Client: Which surface does the binder cover on this bacterial RelE-family toxin? The target sequence is MRIKWLRQALLDLDEVESYIARDNPVAAIGVVTKIVKMVSVLEKQPGLGRPGRVPGSKELVIPDTPFIVPYRVKDGLVQVLRVYHTSRRWPDNI
The starting minibinder is QEDDEDIDFFLEEKAKIYEYALRLIEAYENGDSEEKIEKELQKLIEFIEEIIEKAKKKGDDSEEAVKSFIRLFSMILKLIMQ

Consultant: It covers a helical face running from target R7 to K37. The binder's first helix meets target L10, L11, L13, V32 and T33, and forms salt bridges from D4 and D8 to target R7, K14 to target D14, and E26 to target K37. Its third helix lies over target P25, V26 and I29, with R71 pairing with target E17. Every structure and every effect on binding here comes from a prediction model, with nothing measured.

Client: What does A21L do in the binder's first helix?

Consultant: It gives a predicted loss, so the starting design stays. Binder A21 only grazes target T33, and with leucine the complex cannot be placed confidently. There may be too little room for a larger side chain.

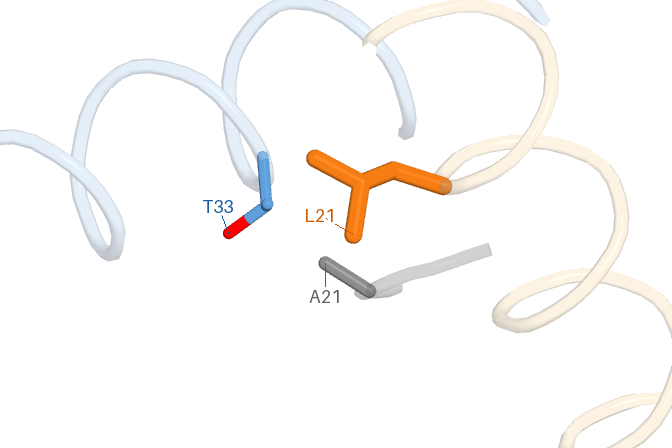
A21L beside target T33, with the old side chain gray, the new one orange and target residues blue, as in every close-up. These views use one predicted model apiece and draw its polar contacts as dashes; some don't hold up in repeat predictions, and the text doesn't count them.

Client: How about Y18F, on the same helix?

Consultant: The modelled interface deteriorates sharply. Binder Y18 rests against target L13 and V32, whereas the phenylalanine candidate has no reliable pose. Only the hydroxyl is removed, which suggests that it matters, although these hydrophobic contacts don't explain why.

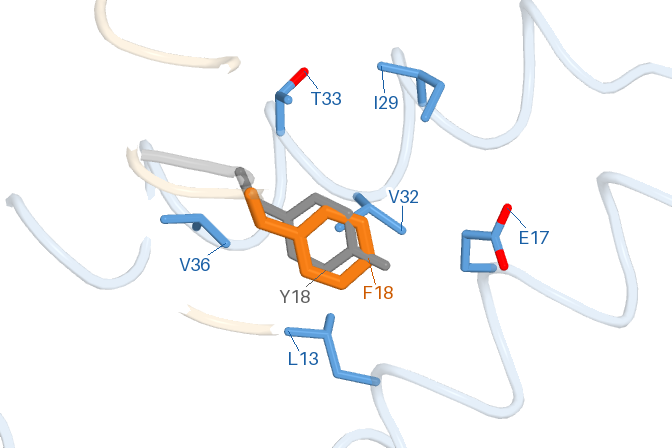
Y18F among target L13, E17, I29, V32, T33 and V36.

Client: And I7A, near the binder's N-terminus?

Consultant: The prediction is essentially unchanged, and the substitution is not kept. Binder I7 just brushes target R7, and alanine makes no lasting contact, so this side chain seems to contribute little.

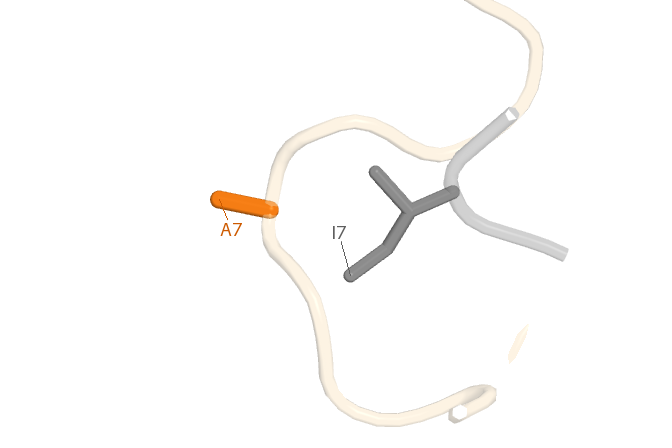
I7A, with the old binder laid onto the new pose and no target residue near enough to draw.

Client: What happens with D8N next door?

Consultant: That candidate is expected to be a much weaker binder. Binder D8 forms a salt bridge with target R7, and with asparagine the pose becomes uncertain. Asparagine is similar in size but neutral, so the charge is probably what counts.

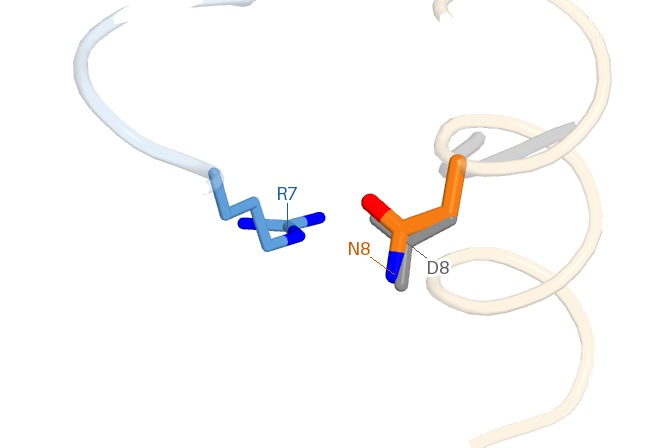
D8N beside target R7, with the variant laid onto the earlier design's pose.

Client: What about L79F, in the third helix?

Consultant: It brings a large predicted gain and becomes the best design so far. Binder L79 lies against target V26 and I29; phenylalanine keeps both and reaches G30. Glycine has no side chain, plausibly leaving a hollow that a flat ring can cover. Binder I76 also picks up target I29, while binder K78 leaves target V26.

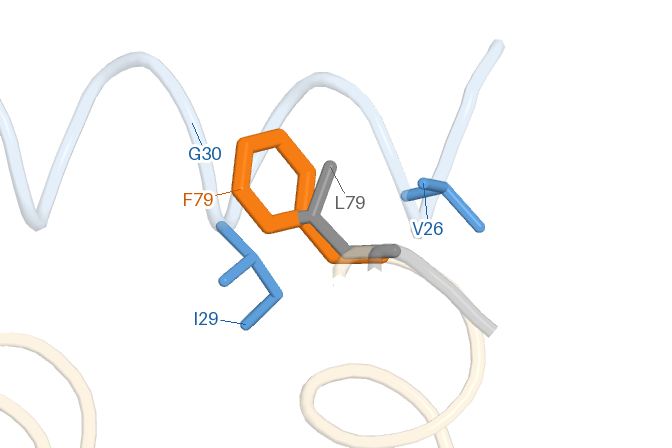
L79F against target V26, I29 and G30.

Client: With F79 in place, what do L11F and L22G do together?

Consultant: The predicted loss is large. Binder L11 sits against target L10, L11 and D14, and binder L22 against target V36 and K37; the candidate has no dependable pose. The ring might crowd its site, while glycine removes packing and tends to destabilize helices. Either could be responsible.

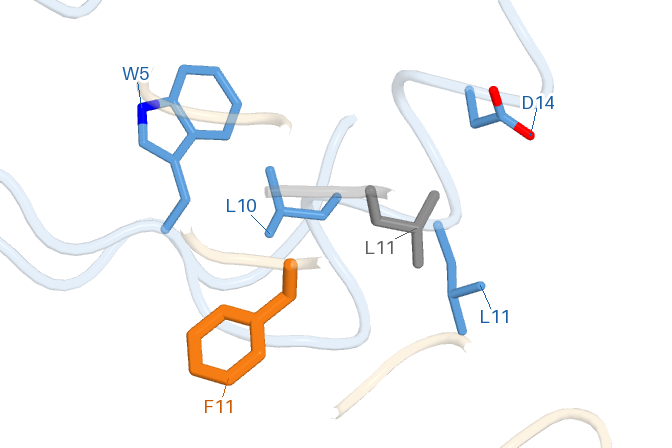
L11F near target W5, L10, L11 and D14.

Client: How does Y18L fare?

Consultant: A much weaker binder is expected. Binder Y18 touches target L13 and V32, but leucine retains only V32. The shorter side chain apparently cannot span the same hydrophobic surface.

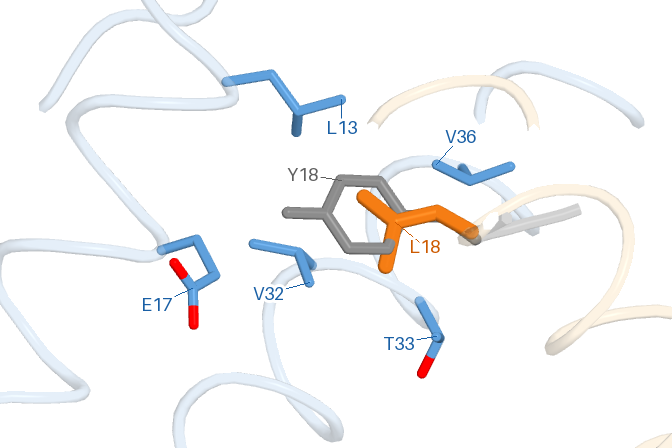
Y18L among target L13, E17, V32, T33 and V36.

Client: What comes of E26K with R71H?

Consultant: The modelled interface deteriorates badly. Binder E26 loses its salt bridge to target K37, and the new lysine merely lies against that like-charged residue. Binder R71, by now only skimming target A21, becomes a histidine with no steady partner. Binder K78 regains target V26. Charge reversal is the likelier cause, though it isn't isolated.

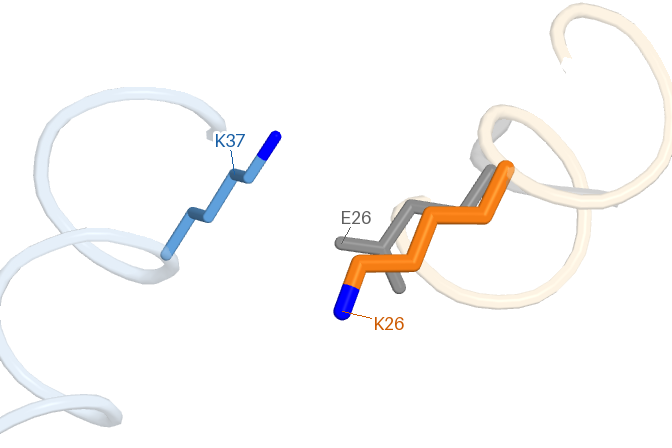
E26K beside target K37.

Client: And M75S, in the third helix?

Consultant: That is a predicted gain, and it joins F79 in the best design so far. Serine keeps methionine's contacts with target P25 and I29, and binder L72 now settles against target E17. Perhaps the smaller side chain lets the helix seat more closely.

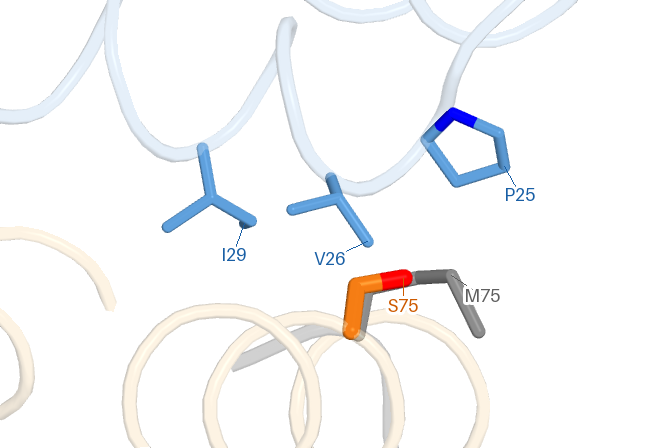
M75S near target P25, V26 and I29.

Client: From that design, what about K14R with L72E?

Consultant: The pair produces a large predicted loss. Binder K14 forms a salt bridge with target D14 and binder L72 leans on target E17, but the new pose is uncertain. Arginine keeps the charge with a different shape, while glutamate would put an acid near E17. Repulsion is plausible, but the two effects can't be separated.

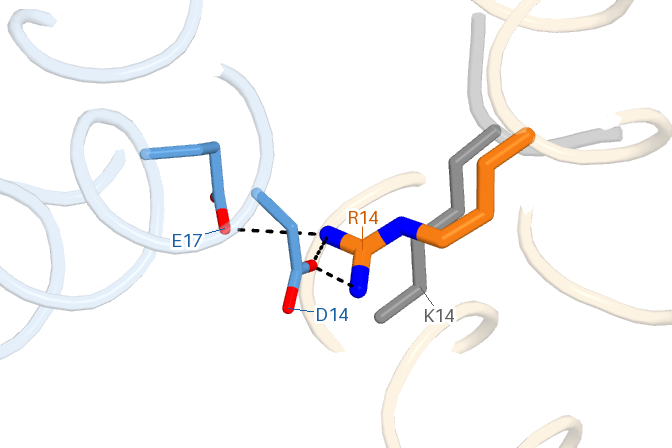
K14R near target D14 and E17.

Client: What about Y18E combined with L72T?

Consultant: This candidate is expected to be a far weaker binder. Binder Y18 now contacts target L13, E17, V32 and V36, and binder L72 also touches E17. No trustworthy pose emerges after the substitutions. Glutamate seems ill suited to a mostly hydrophobic site beside another acid, though the shorter threonine may contribute.

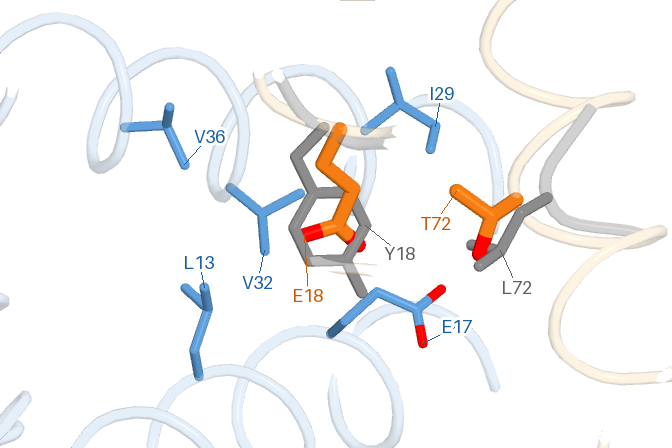
Y18E and L72T near target L13, E17, I29, V32 and V36, with the variant laid onto the earlier design's pose.

Client: What does S68K do in the third helix?

Consultant: The modelled interface deteriorates. Binder S68 has no regular partner, whereas lysine forms salt bridges with target D14 and E17 and a hydrogen bond to target S18. These contacts don't explain the loss. Lysine might compete with binder K14 for D14, but that is conjecture.

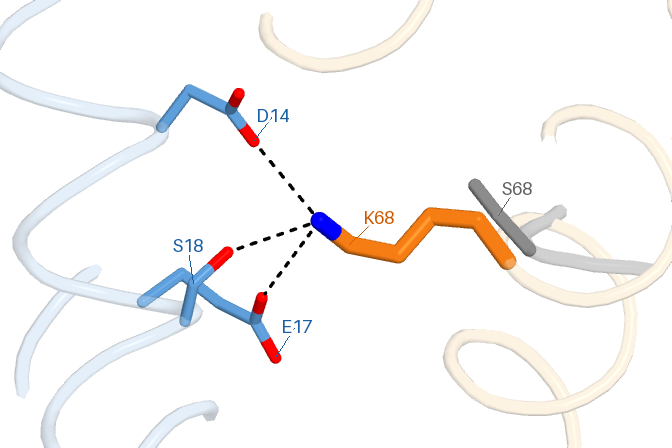
S68K near target D14, E17 and S18.

Client: How does Y18L fare now that S75 is present?

Consultant: Again the predicted loss is large. Leucine holds target L13 and V32 but gives up tyrosine's contacts with E17 and V36. Reach may matter, yet the earlier phenylalanine result suggests that the ring alone is not enough.

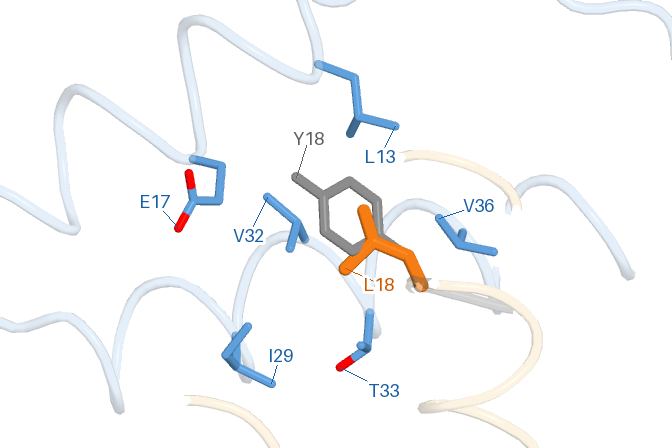
Y18L surrounded by target L13, E17, I29, V32, T33 and V36.

Client: And E26P together with S75D?

Consultant: The modelled interface deteriorates steeply. Proline loses binder E26's salt bridge to target K37 and could distort the helix. Aspartate retains serine's contacts with target P25 and I29, but sets a charge against nonpolar groups. Binder Y18 and L72 both lose target E17. Neither substitution can be singled out.

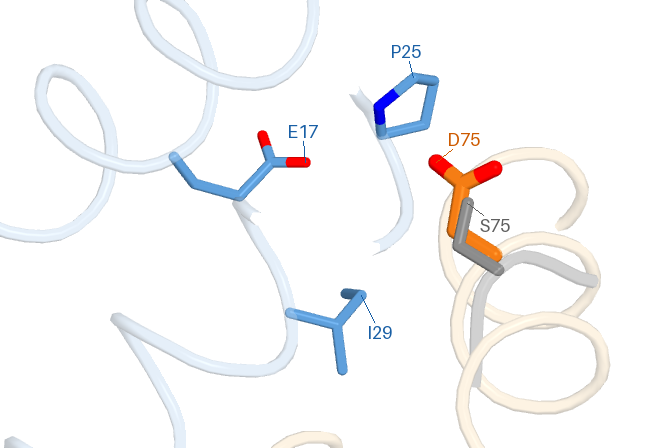
S75D near target E17, P25 and I29.

Client: What about E26W with S75T?

Consultant: Expect a much weaker binder. Tryptophan lies against target K37 without glutamate's salt bridge. Threonine adds target V26 to serine's P25 and I29 contacts, while binder Y18 and L72 again lose target E17. The missing charge, extra bulk at 75, or both could be the reason.

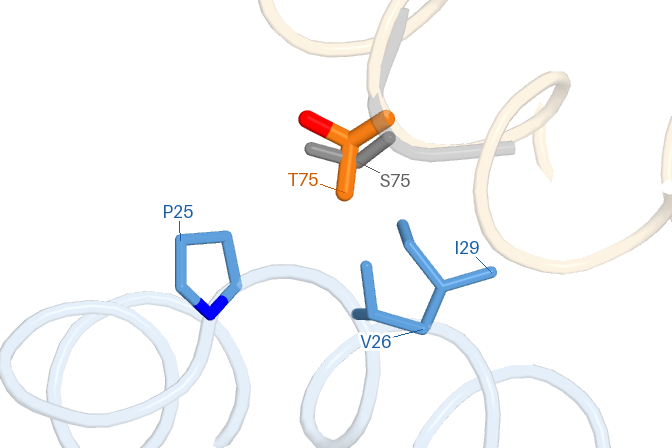
S75T against target P25, V26 and I29.

Client: What do F10Y and L22V do?

Consultant: The modelled interface improves, and both enter the best design so far. Binder position 10 makes no steady target contact with either ring. Valine keeps leucine's contacts with target V36 and K37 and adds T33. Binder E26 now also nestles against K37, while binder Y18 loses target E17. A snugger fit at 22 is plausible, but F10Y could act indirectly.

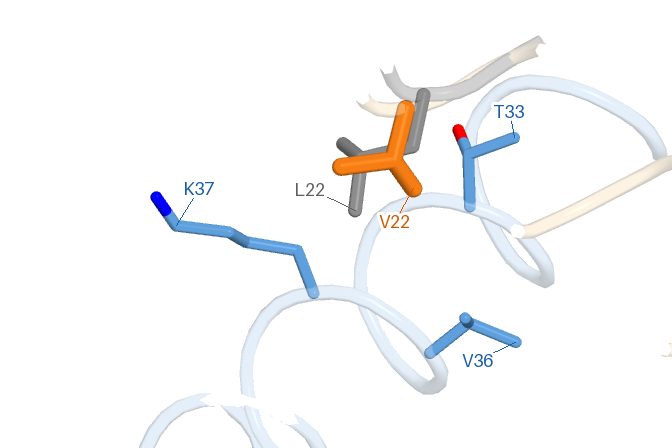
L22V against target T33, V36 and K37.

Client: Which design comes out best overall?

Consultant: The one carrying F10Y, L22V, M75S and L79F. It has a confidently modelled interface and is expected to be a much stronger binder than the starting design. Its sequence is QEDDEDIDFYLEEKAKIYEYAVRLIEAYENGDSEEKIEKELQKLIEFIEEIIEKAKKKGDDSEEAVKSFIRLFSSILKFIMQ

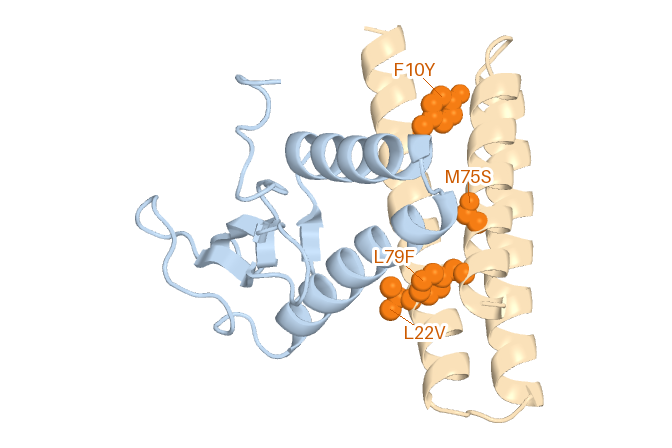
The whole final complex, with the target pale blue, the binder pale orange and side chains that differ from the start as orange spheres.

Client: So what does this target want from a binder?

Consultant: The predictions favor a hydrophobic center flanked by complementary charges. On the binder, they favor tyrosine at 18 against target L13, V32 and V36, phenylalanine at 79 over target V26, I29 and G30, and a small serine at 75 beside target P25 and I29. Binder L11, V22, I25, L72 and I76 supply further packing, though their individual contributions are not isolated.

Around that center, the modelled interface pairs binder acids at 4 and 8 with target R7, E26 with target K37, K14 with target D14, and R71 with target E17. The clearest evidence is for D8. Every candidate that replaces E26 also shows a predicted loss, but each carries a second substitution.

The predictions argue against replacing binder Y18, even with phenylalanine, neutralizing D8, enlarging binder A21 to leucine, or putting lysine at 68, where added salt bridges still accompany a predicted loss. More tentatively, they discourage glycine or proline at the first helix's contact positions, and new acids facing target E17 or the hydrophobic patch.